The target is the Fe-S cluster assembly protein IscX from Anaerolineae.

Target sequence: MSHQPDCEPLTWEGTHALALALHEAHPQVNLDEVSLEQLRQWVLALPCFVDDPALAHEGLLMAVLREWLEIVLEEAVSR

Starting nanobody, numbered sequentially along the chain: QVQLQESGGGLVQAGGSLRLSCVASGRLTDDQRMVWFRQAPGKERKFVAAIVGSVPVYAESVKGRFTISRDNAKNTVHLQMNSLKPEDTAVYYCHSFVRGDPDDYWGKGTQVTVSS

Predicted structure:
Amino acid sequence: MSHQPDCEPLTWEGTHALALALHEAHPQVNLDEVSLEQLRQWVLALPCFVDDPALAHEGLLMAVLREWLEIVLEEAVSR
Amino acid sequence: QVQLQESGGGLVQAGGSLRLSCVASGRLTDDQRMVWFRQAPGKERKFVAAIVGSVPVYAESVKGRFTISRDNAKNTVHLQMNSLKPEDTAVYYCHSFVRGDPDDYWGKGTQVTVSS
Repeated sequence: MSHQPDCEPLTWEGTHALALALHEAHPQVNLDEVSLEQLRQWVLALPCFVDDPALAHEGLLMAVLREWLEIVLEEAVSR
Repeated sequence: QVQLQESGGGLVQAGGSLRLSCVASGRLTDDQRMVWFRQAPGKERKFVAAIVGSVPVYAESVKGRFTISRDNAKNTVHLQMNSLKPEDTAVYYCHSFVRGDPDDYWGKGTQVTVSS
């Protein structure tokens, strides 16, 4: 990734940034289709994701899902 | 620290209804997100419904059949499940968190079995 001026690195510890990236990539997500394994696959597919895939454990994936659910809830409240 | 206790699960025939309850050990506030997840045999845990304040969100597979509600005076969240299908068979877990707080809480789960 050379000369990408707005591609900030995404890591497992940046759970809110991951959730924002996931929501941008899947704006029409059907939440009952999201398992932790599907979530892991989608994170690994994010263009700016630069962390070690082997570090994904259930707790990290659950934290990312909670942040994504929060974005969905906030959208529901604002409408 | 919050402790969560689910109840109301059981065996029911398809087309029937159940009402799940989740009692929290602390005062529920509008800031707390209360969530139901379920885990079917051999499957991963998946989202069912959530509520913040009085605003609910539902998984597509349960819209129109399930209703989530909260009673802050009783520190309780309910999941009214109508028109149950065999596909709804799962352990149902209550989950709670506050935005920005890394601590989250799970109940031990309650079994729902829907026979055809």

Every structure and binding outcome described here is a computational prediction, not a measurement.

Design 1 changes the nanobody's Val57 to Tyr in CDR2 and Asp104 to Glu in CDR3, and is predicted to weaken binding greatly. In the parent, which is the starting nanobody, Val57 rests against target Leu73 and Asp104 forms a salt bridge with target Arg66. The mutant cannot be placed reliably on the target. A bulky ring may crowd the Leu73 surface, or the longer acid may misalign the salt bridge, but the two effects cannot be separated.

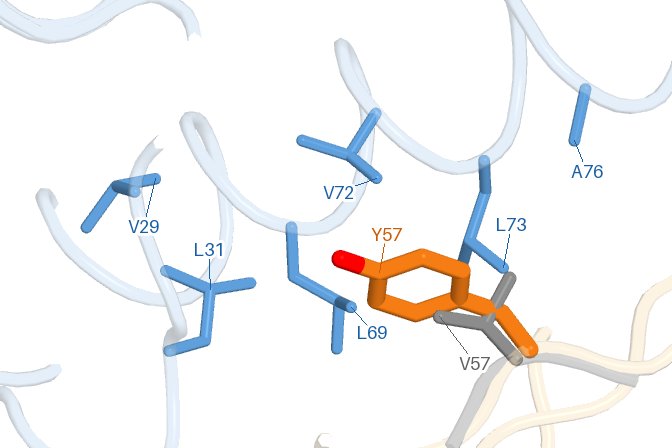
Val57 to Tyr near target Leu69, Val72, Leu73 and Ala76, with the old side chain in gray, the new one in orange and target residues in blue. In every panel, a dashed line is a polar contact in that particular model; some don't hold up in repeat predictions, and the text doesn't count them.

Design 2 combines Val55 to Leu and Ala59 to Asn in CDR2 with Arg99 to Asn in CDR3. Predicted affinity falls steeply. The parent's Val55 touches target Ala76 and Val77, its Ala59 lies against target Asp32, and its Arg99 pairs with target Glu70 and Glu74. No dependable complex emerges for the mutant. Asparagine cannot make those salt bridges, although the two enlarged CDR2 side chains could equally be responsible.

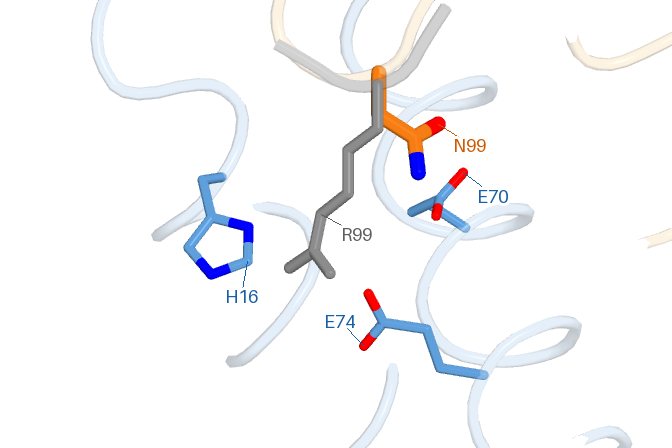
Arg99 to Asn, overlaid on the parent's pose, with target His16, Glu70 and Glu74.

Design 3, with Val57 to Pro and Ala59 to Leu, is predicted to diminish binding. Its position on the target is uncertain, so the fate of the parent's contacts with target Leu73 and Asp32 is unknown. Proline removes a backbone hydrogen-bond donor and may distort CDR2, while leucine may be too large for the space beside Asp32.

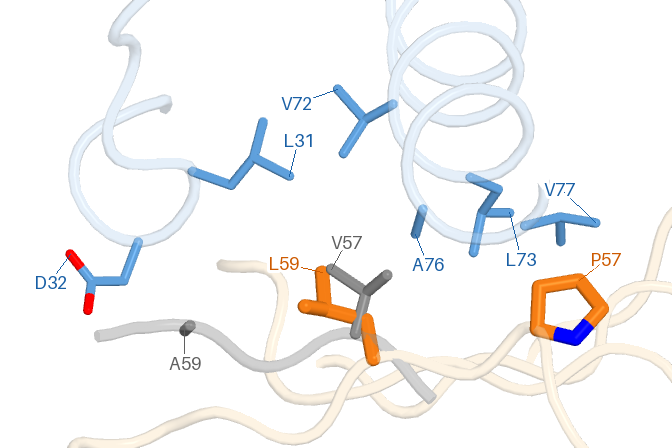
Val57 to Pro and Ala59 to Leu, overlaid on the parent's pose, with target residues including Leu31, Asp32 and Leu73.

Design 4 makes two CDR3 mutations, Phe97 to Tyr and Asp104 to Tyr, and leaves predicted affinity essentially unchanged. Tyr97 keeps the phenylalanine's contact with target Arg66 and adds a hydrogen bond to target Glu70. Tyr104 still lies along Arg66 but cannot form the aspartate's salt bridge. The nanobody also gains a salt bridge from Arg99 to target Glu67 and a contact from Ala50 to target Leu69. Gains and losses may cancel, and the parent is retained.

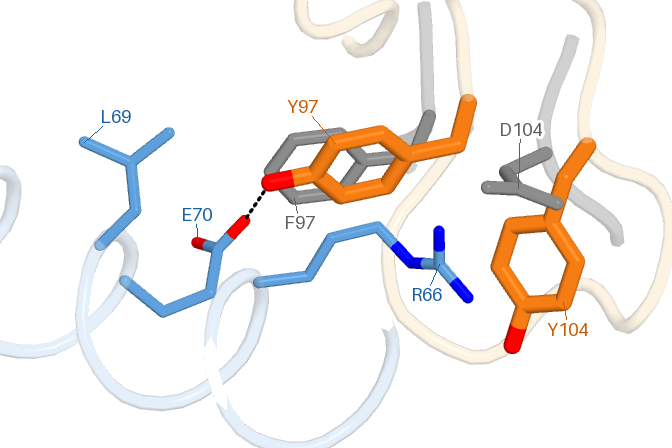
Phe97 to Tyr and Asp104 to Tyr with target Arg66, Leu69 and Glu70.

Design 5 mutates Val52 to Thr in CDR2, with little effect on predicted binding. The side chain, similar in size but more polar, exchanges a contact with target Leu73 for one with target Val77. Elsewhere, the nanobody's Arg33 gains a salt bridge to target Glu74, and its Glu60 loses a backbone hydrogen bond to target Asp32. The mutation is not kept.

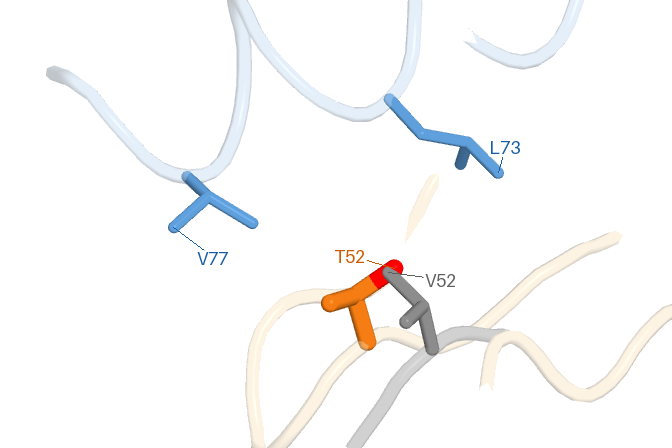
Val52 to Thr with target Leu73 and Val77.

In design 6, Val52 to Leu is paired with Val57 to Glu, and predicted affinity rises sharply. Each valine touches only Leu73 on the target. Leu52 spans both Leu73 and Val77, while Glu57 runs along Val72, Leu73 and Ala76 and ends in a salt bridge with target Arg79. The longer side chains appear to cover more of this hydrophobic helix face, with the glutamate's charge meeting a partner at its edge. The changes at nanobody Arg33 and Glu60 seen in design 5 recur, so they probably do not explain the gain. Neither mutation is tested alone, and both pass into the new parent.

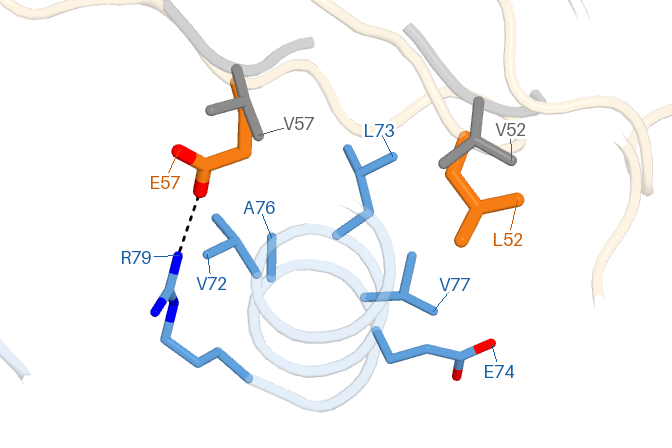
Val52 to Leu and Val57 to Glu with target Val72, Leu73, Ala76, Val77 and Arg79.

Design 7 changes Glu57 to Lys, along with Val98 to Asn and Pro102 to Gly in CDR3, and is predicted to weaken binding severely. In the parent, Val98 has no consistent partner and Pro102 only grazes target Arg66. The mutant yields no trustworthy binding mode. Placing a positive charge where Glu57 pairs with target Arg79 is a plausible cause, although glycine could also loosen CDR3.

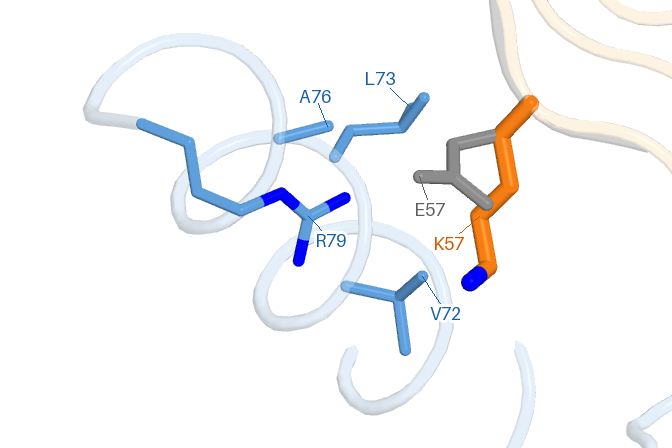
Glu57 to Lys, overlaid on the parent's pose, with target Val72, Leu73, Ala76 and Arg79.

Design 8 carries a single CDR1 mutation, Arg33 to Leu, which is predicted to boost binding. The arginine forms salt bridges with target Glu70 and Glu74 and touches Leu73. The leucine instead lies against target Arg66 and Leu69, and the nanobody settles into a different position. Framework Phe37 now meets target Met62 and Leu65, and framework Glu44 trades its contacts with target Leu36 for a hydrogen bond to Ser35. Exposed salt bridges often contribute little because they compete with water, so the new nonpolar contacts may outweigh them. This design becomes the parent.

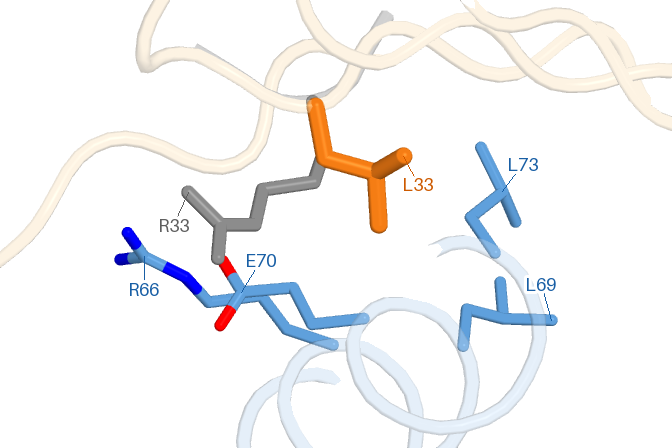
Arg33 to Leu, with the previous nanobody overlaid on the new pose, near target Arg66, Leu69, Glu70 and Leu73.

Design 9 introduces Pro56 to Ala in CDR2 with Phe97 to Trp and Asp101 to Arg in CDR3. Predicted affinity falls. Phe97 contacts target Met62 and Arg66, whereas Trp97 leaves Met62 for a more polar stretch of the target, made up of Arg66, Glu67 and Glu70. The nanobody's His95 likewise gives up Met62 and hydrogen-bonds to Arg66, and its Leu33 loses target Leu69, which Val35 picks up. Ala56 only brushes target Leu73, and residue 101 makes no lasting contact in either form. Poorer coverage of Met62 may account for the decline.

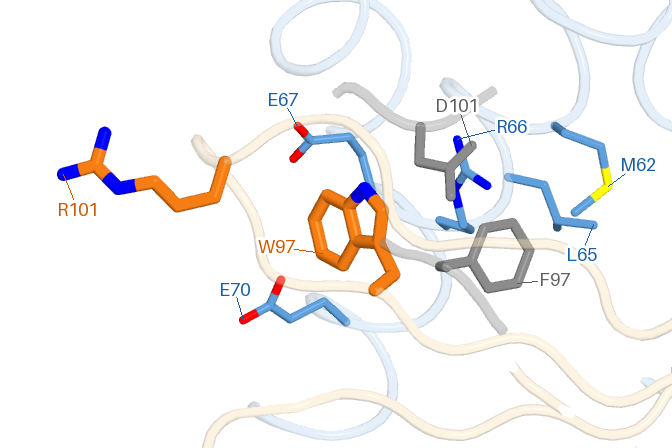
Phe97 to Trp and Asp101 to Arg with target Met62, Leu65, Arg66, Glu67 and Glu70.

Design 10 changes the nanobody's Gln32 to Asp in CDR1, and predicted binding holds about level. Neither side chain engages the target consistently, which probably explains why the added charge matters little. The parent stays the same.

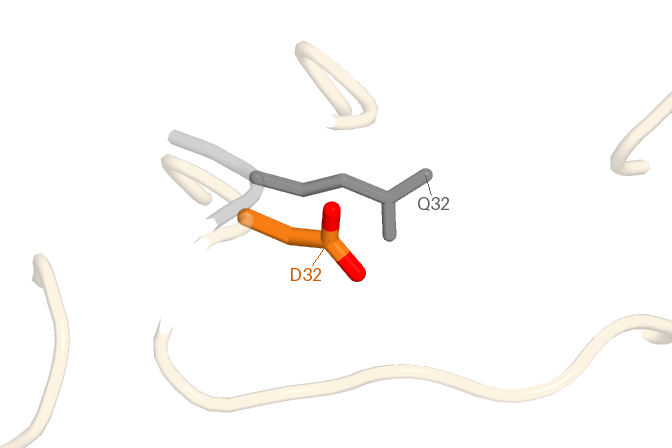
Gln32 to Asp, with no target residue near enough to be shown.

Design 11 reverts Leu33 to Arg and adds Glu57 to Gln and Tyr58 to Leu in CDR2. The combination is predicted to diminish binding markedly. Arg33 regains its salt bridges with target Glu70 and Glu74, but the nanobody moves, and Phe37 loses target Leu65 while Glu44 loses target Ser35. Glu57, which in this parent touches target Leu31 and Leu73, gives way to a glutamine that reaches only Val72. Residue 58 loses a marginal contact with Leu31. Much of the rearrangement in design 8 is undone, which points to Arg33 as a contributor, though the CDR2 mutations may add to the loss.

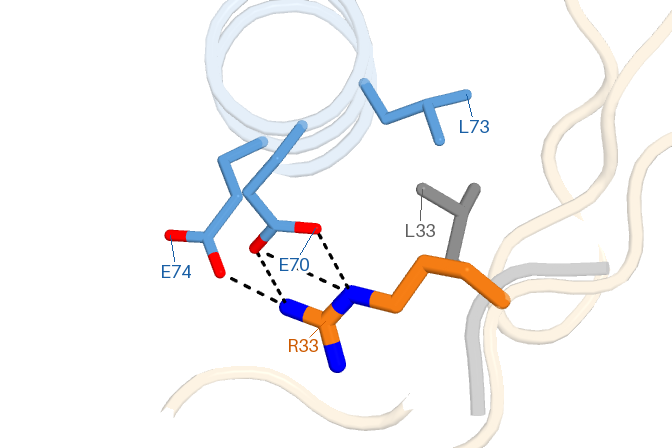
Leu33 to Arg, with the parent overlaid on the new pose, near target Glu70, Leu73 and Glu74.

Design 12 joins Pro56 to Ala with His95 to Pro at the base of CDR3, and is predicted to weaken binding. His95 contacts target Met62, but Pro95 finds no regular partner, and residue 56 remains away from the target. The framework is disturbed too. Glu44 loses its hydrogen bond to target Ser35 and turns to Leu36, while Phe47 gains target Asp32 but loses both Leu31 and a backbone hydrogen bond with Val34. These losses offer a likely explanation.

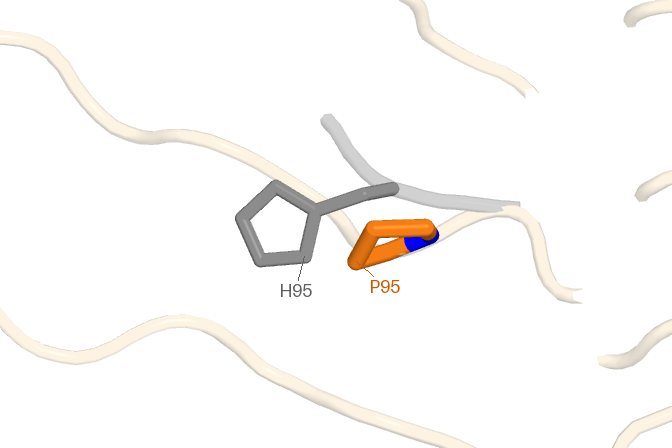
His95 to Pro, with the parent overlaid on the new pose and no target residue within drawing range.

Design 13 combines Pro56 to Ala, His95 to Pro and Phe97 to Trp, and predicted affinity rises. Trp97 keeps the phenylalanine's contacts with target Met62 and Arg66 and extends to Leu65. Pro95 takes over the histidine's contact with Met62, although Phe37 loses its own, and Ala56 lightly touches target Leu73. The only difference from design 12 is Trp97, so the tryptophan is decisive in this background. Yet it accompanies a decline in design 9, which has His95 and Arg101. One reading is that the compact proline lets the large ring reach the hydrophobic patch, although an effect of Arg101 cannot be excluded. All three mutations are carried into the new parent.

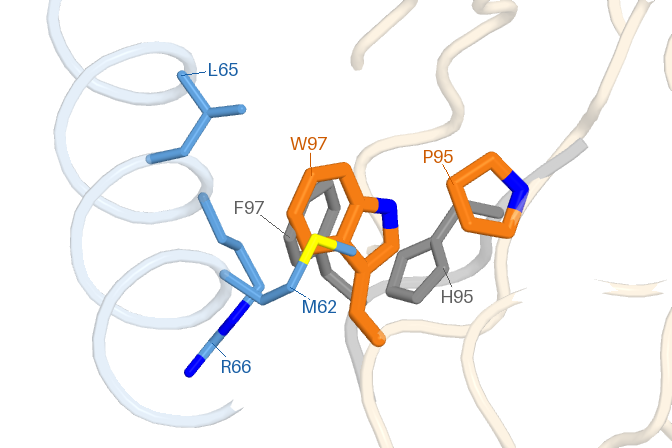
His95 to Pro and Phe97 to Trp with target Met62, Leu65 and Arg66.

Design 14, Ile51 to Leu in CDR2, makes no appreciable difference to predicted affinity. Both isomers sit at the fringe of target Leu73, so side-chain branching here appears to matter little. Ile51 is retained.

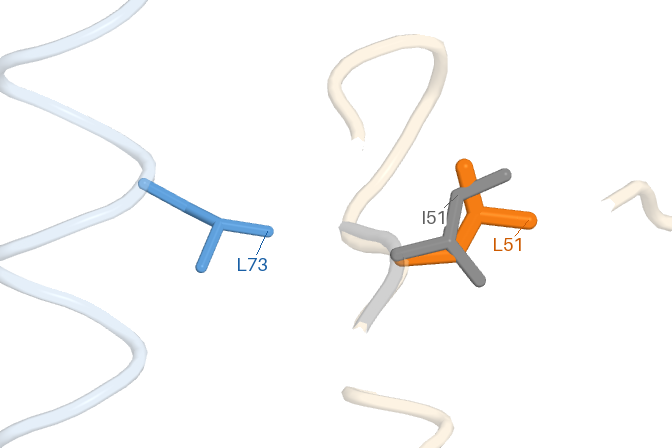
Ile51 to Leu beside target Leu73.

Design 15 makes two CDR1 mutations, Leu33 to Phe and Val35 to Thr, and is predicted to diminish binding. Phe33 keeps the leucine's contacts with target Arg66, Leu69 and Glu70 and adds Leu73, while Thr35 loses the valine's faint contact with Leu69. The nanobody is displaced, however. Phe37 moves from target Leu65 to Met62, Glu44 again swaps target Ser35 for Leu36, and Phe47 loses target Leu31. The larger ring may gain local contact at the expense of the framework's fit, though the polar threonine could also be responsible.

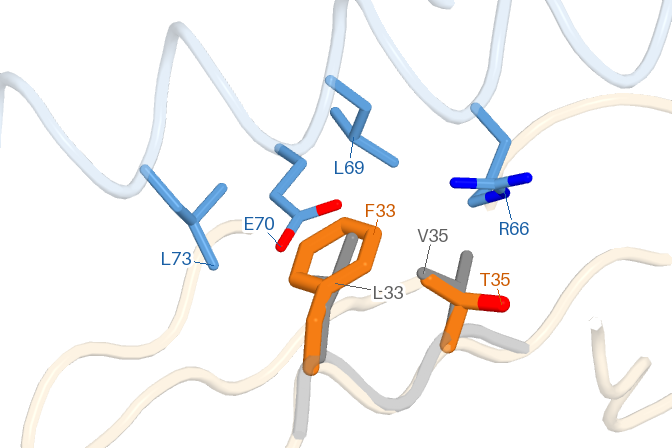
Leu33 to Phe and Val35 to Thr, with the parent overlaid on the new pose, near target Arg66, Leu69, Glu70 and Leu73.

With Leu33 to Ile and Leu52 to Glu in design 16, predicted affinity falls. Ile33 keeps target Glu70 and gains Leu73 but loses Arg66 and Leu69. Leu52 lies against target Glu70, Leu73 and Glu74, whereas Glu52 only skims Leu73, plausibly because the two target glutamates repel it. In CDR3, Pro95 and Trp97 both lose target Met62, and Trp97 exchanges Leu65 for Leu69. New contacts from nanobody Glu44 to target Glu37 and from Val55 to target Ala76 apparently do not compensate.

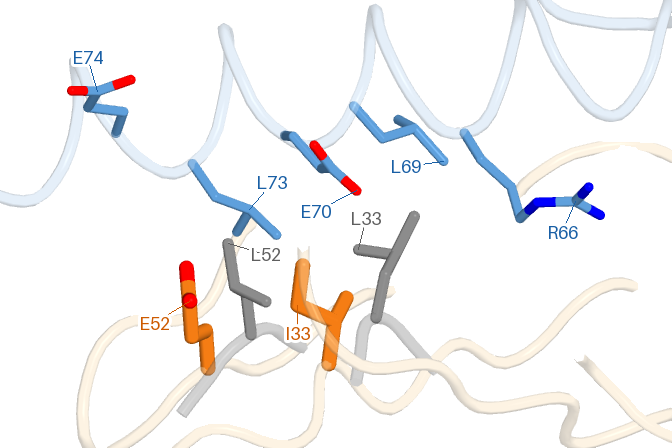
Leu33 to Ile and Leu52 to Glu with target Arg66, Leu69, Glu70, Leu73 and Glu74.

Design 13 is the best overall, with a confidently modelled interface and a predicted affinity far above that of the starting nanobody. It carries Arg33 to Leu, Val52 to Leu, Pro56 to Ala, Val57 to Glu, His95 to Pro and Phe97 to Trp.

Its sequence is: QVQLQESGGGLVQAGGSLRLSCVASGRLTDDQLMVWFRQAPGKERKFVAAILGSVAEYAESVKGRFTISRDNAKNTVHLQMNSLKPEDTAVYYCPSWVRGDPDDYWGKGTQVTVSS

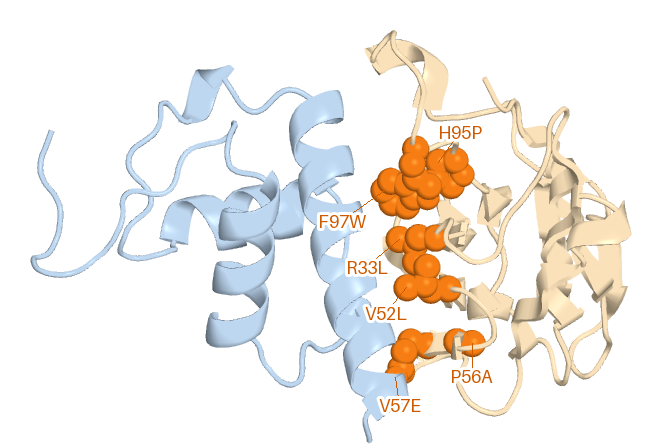
The complete final complex, with the target in pale blue, the nanobody in pale orange and the mutated side chains as orange spheres.

The predictions favor a binder that covers the target's hydrophobic helical stripe of Met62, Leu65, Leu69, Leu73 and Val77 with well-fitted nonpolar side chains. On the nanobody, this means leucine at 33 against target Arg66 and Leu69, leucine at 52 against Leu73, and tryptophan at 97, accompanied by proline at 95, over Met62 and Leu65. Phe37, Ala50, Val55, Tyr105 and Trp106 complete the cover. Polar contacts suit the margins, where nanobody Glu57 pairs with target Arg79, Glu44 hydrogen-bonds to Ser35, and Glu60 and Ser61 bond to Asp32. Nanobody Phe47 holds the same region through target Leu31 and the backbone of Val34.

The predictions disfavor arginine at nanobody position 33, despite its salt bridges, and proline at 95 without the tryptophan. Other warnings are less certain because they come from combined mutations: phenylalanine or isoleucine at 33, an acid at 52 beside the target's glutamates, tyrosine, proline, lysine or glutamine at 57, and larger residues at 59. Overall, the models favor additional contact that leaves the framework seated on the target and keeps Met62 and Leu65 covered.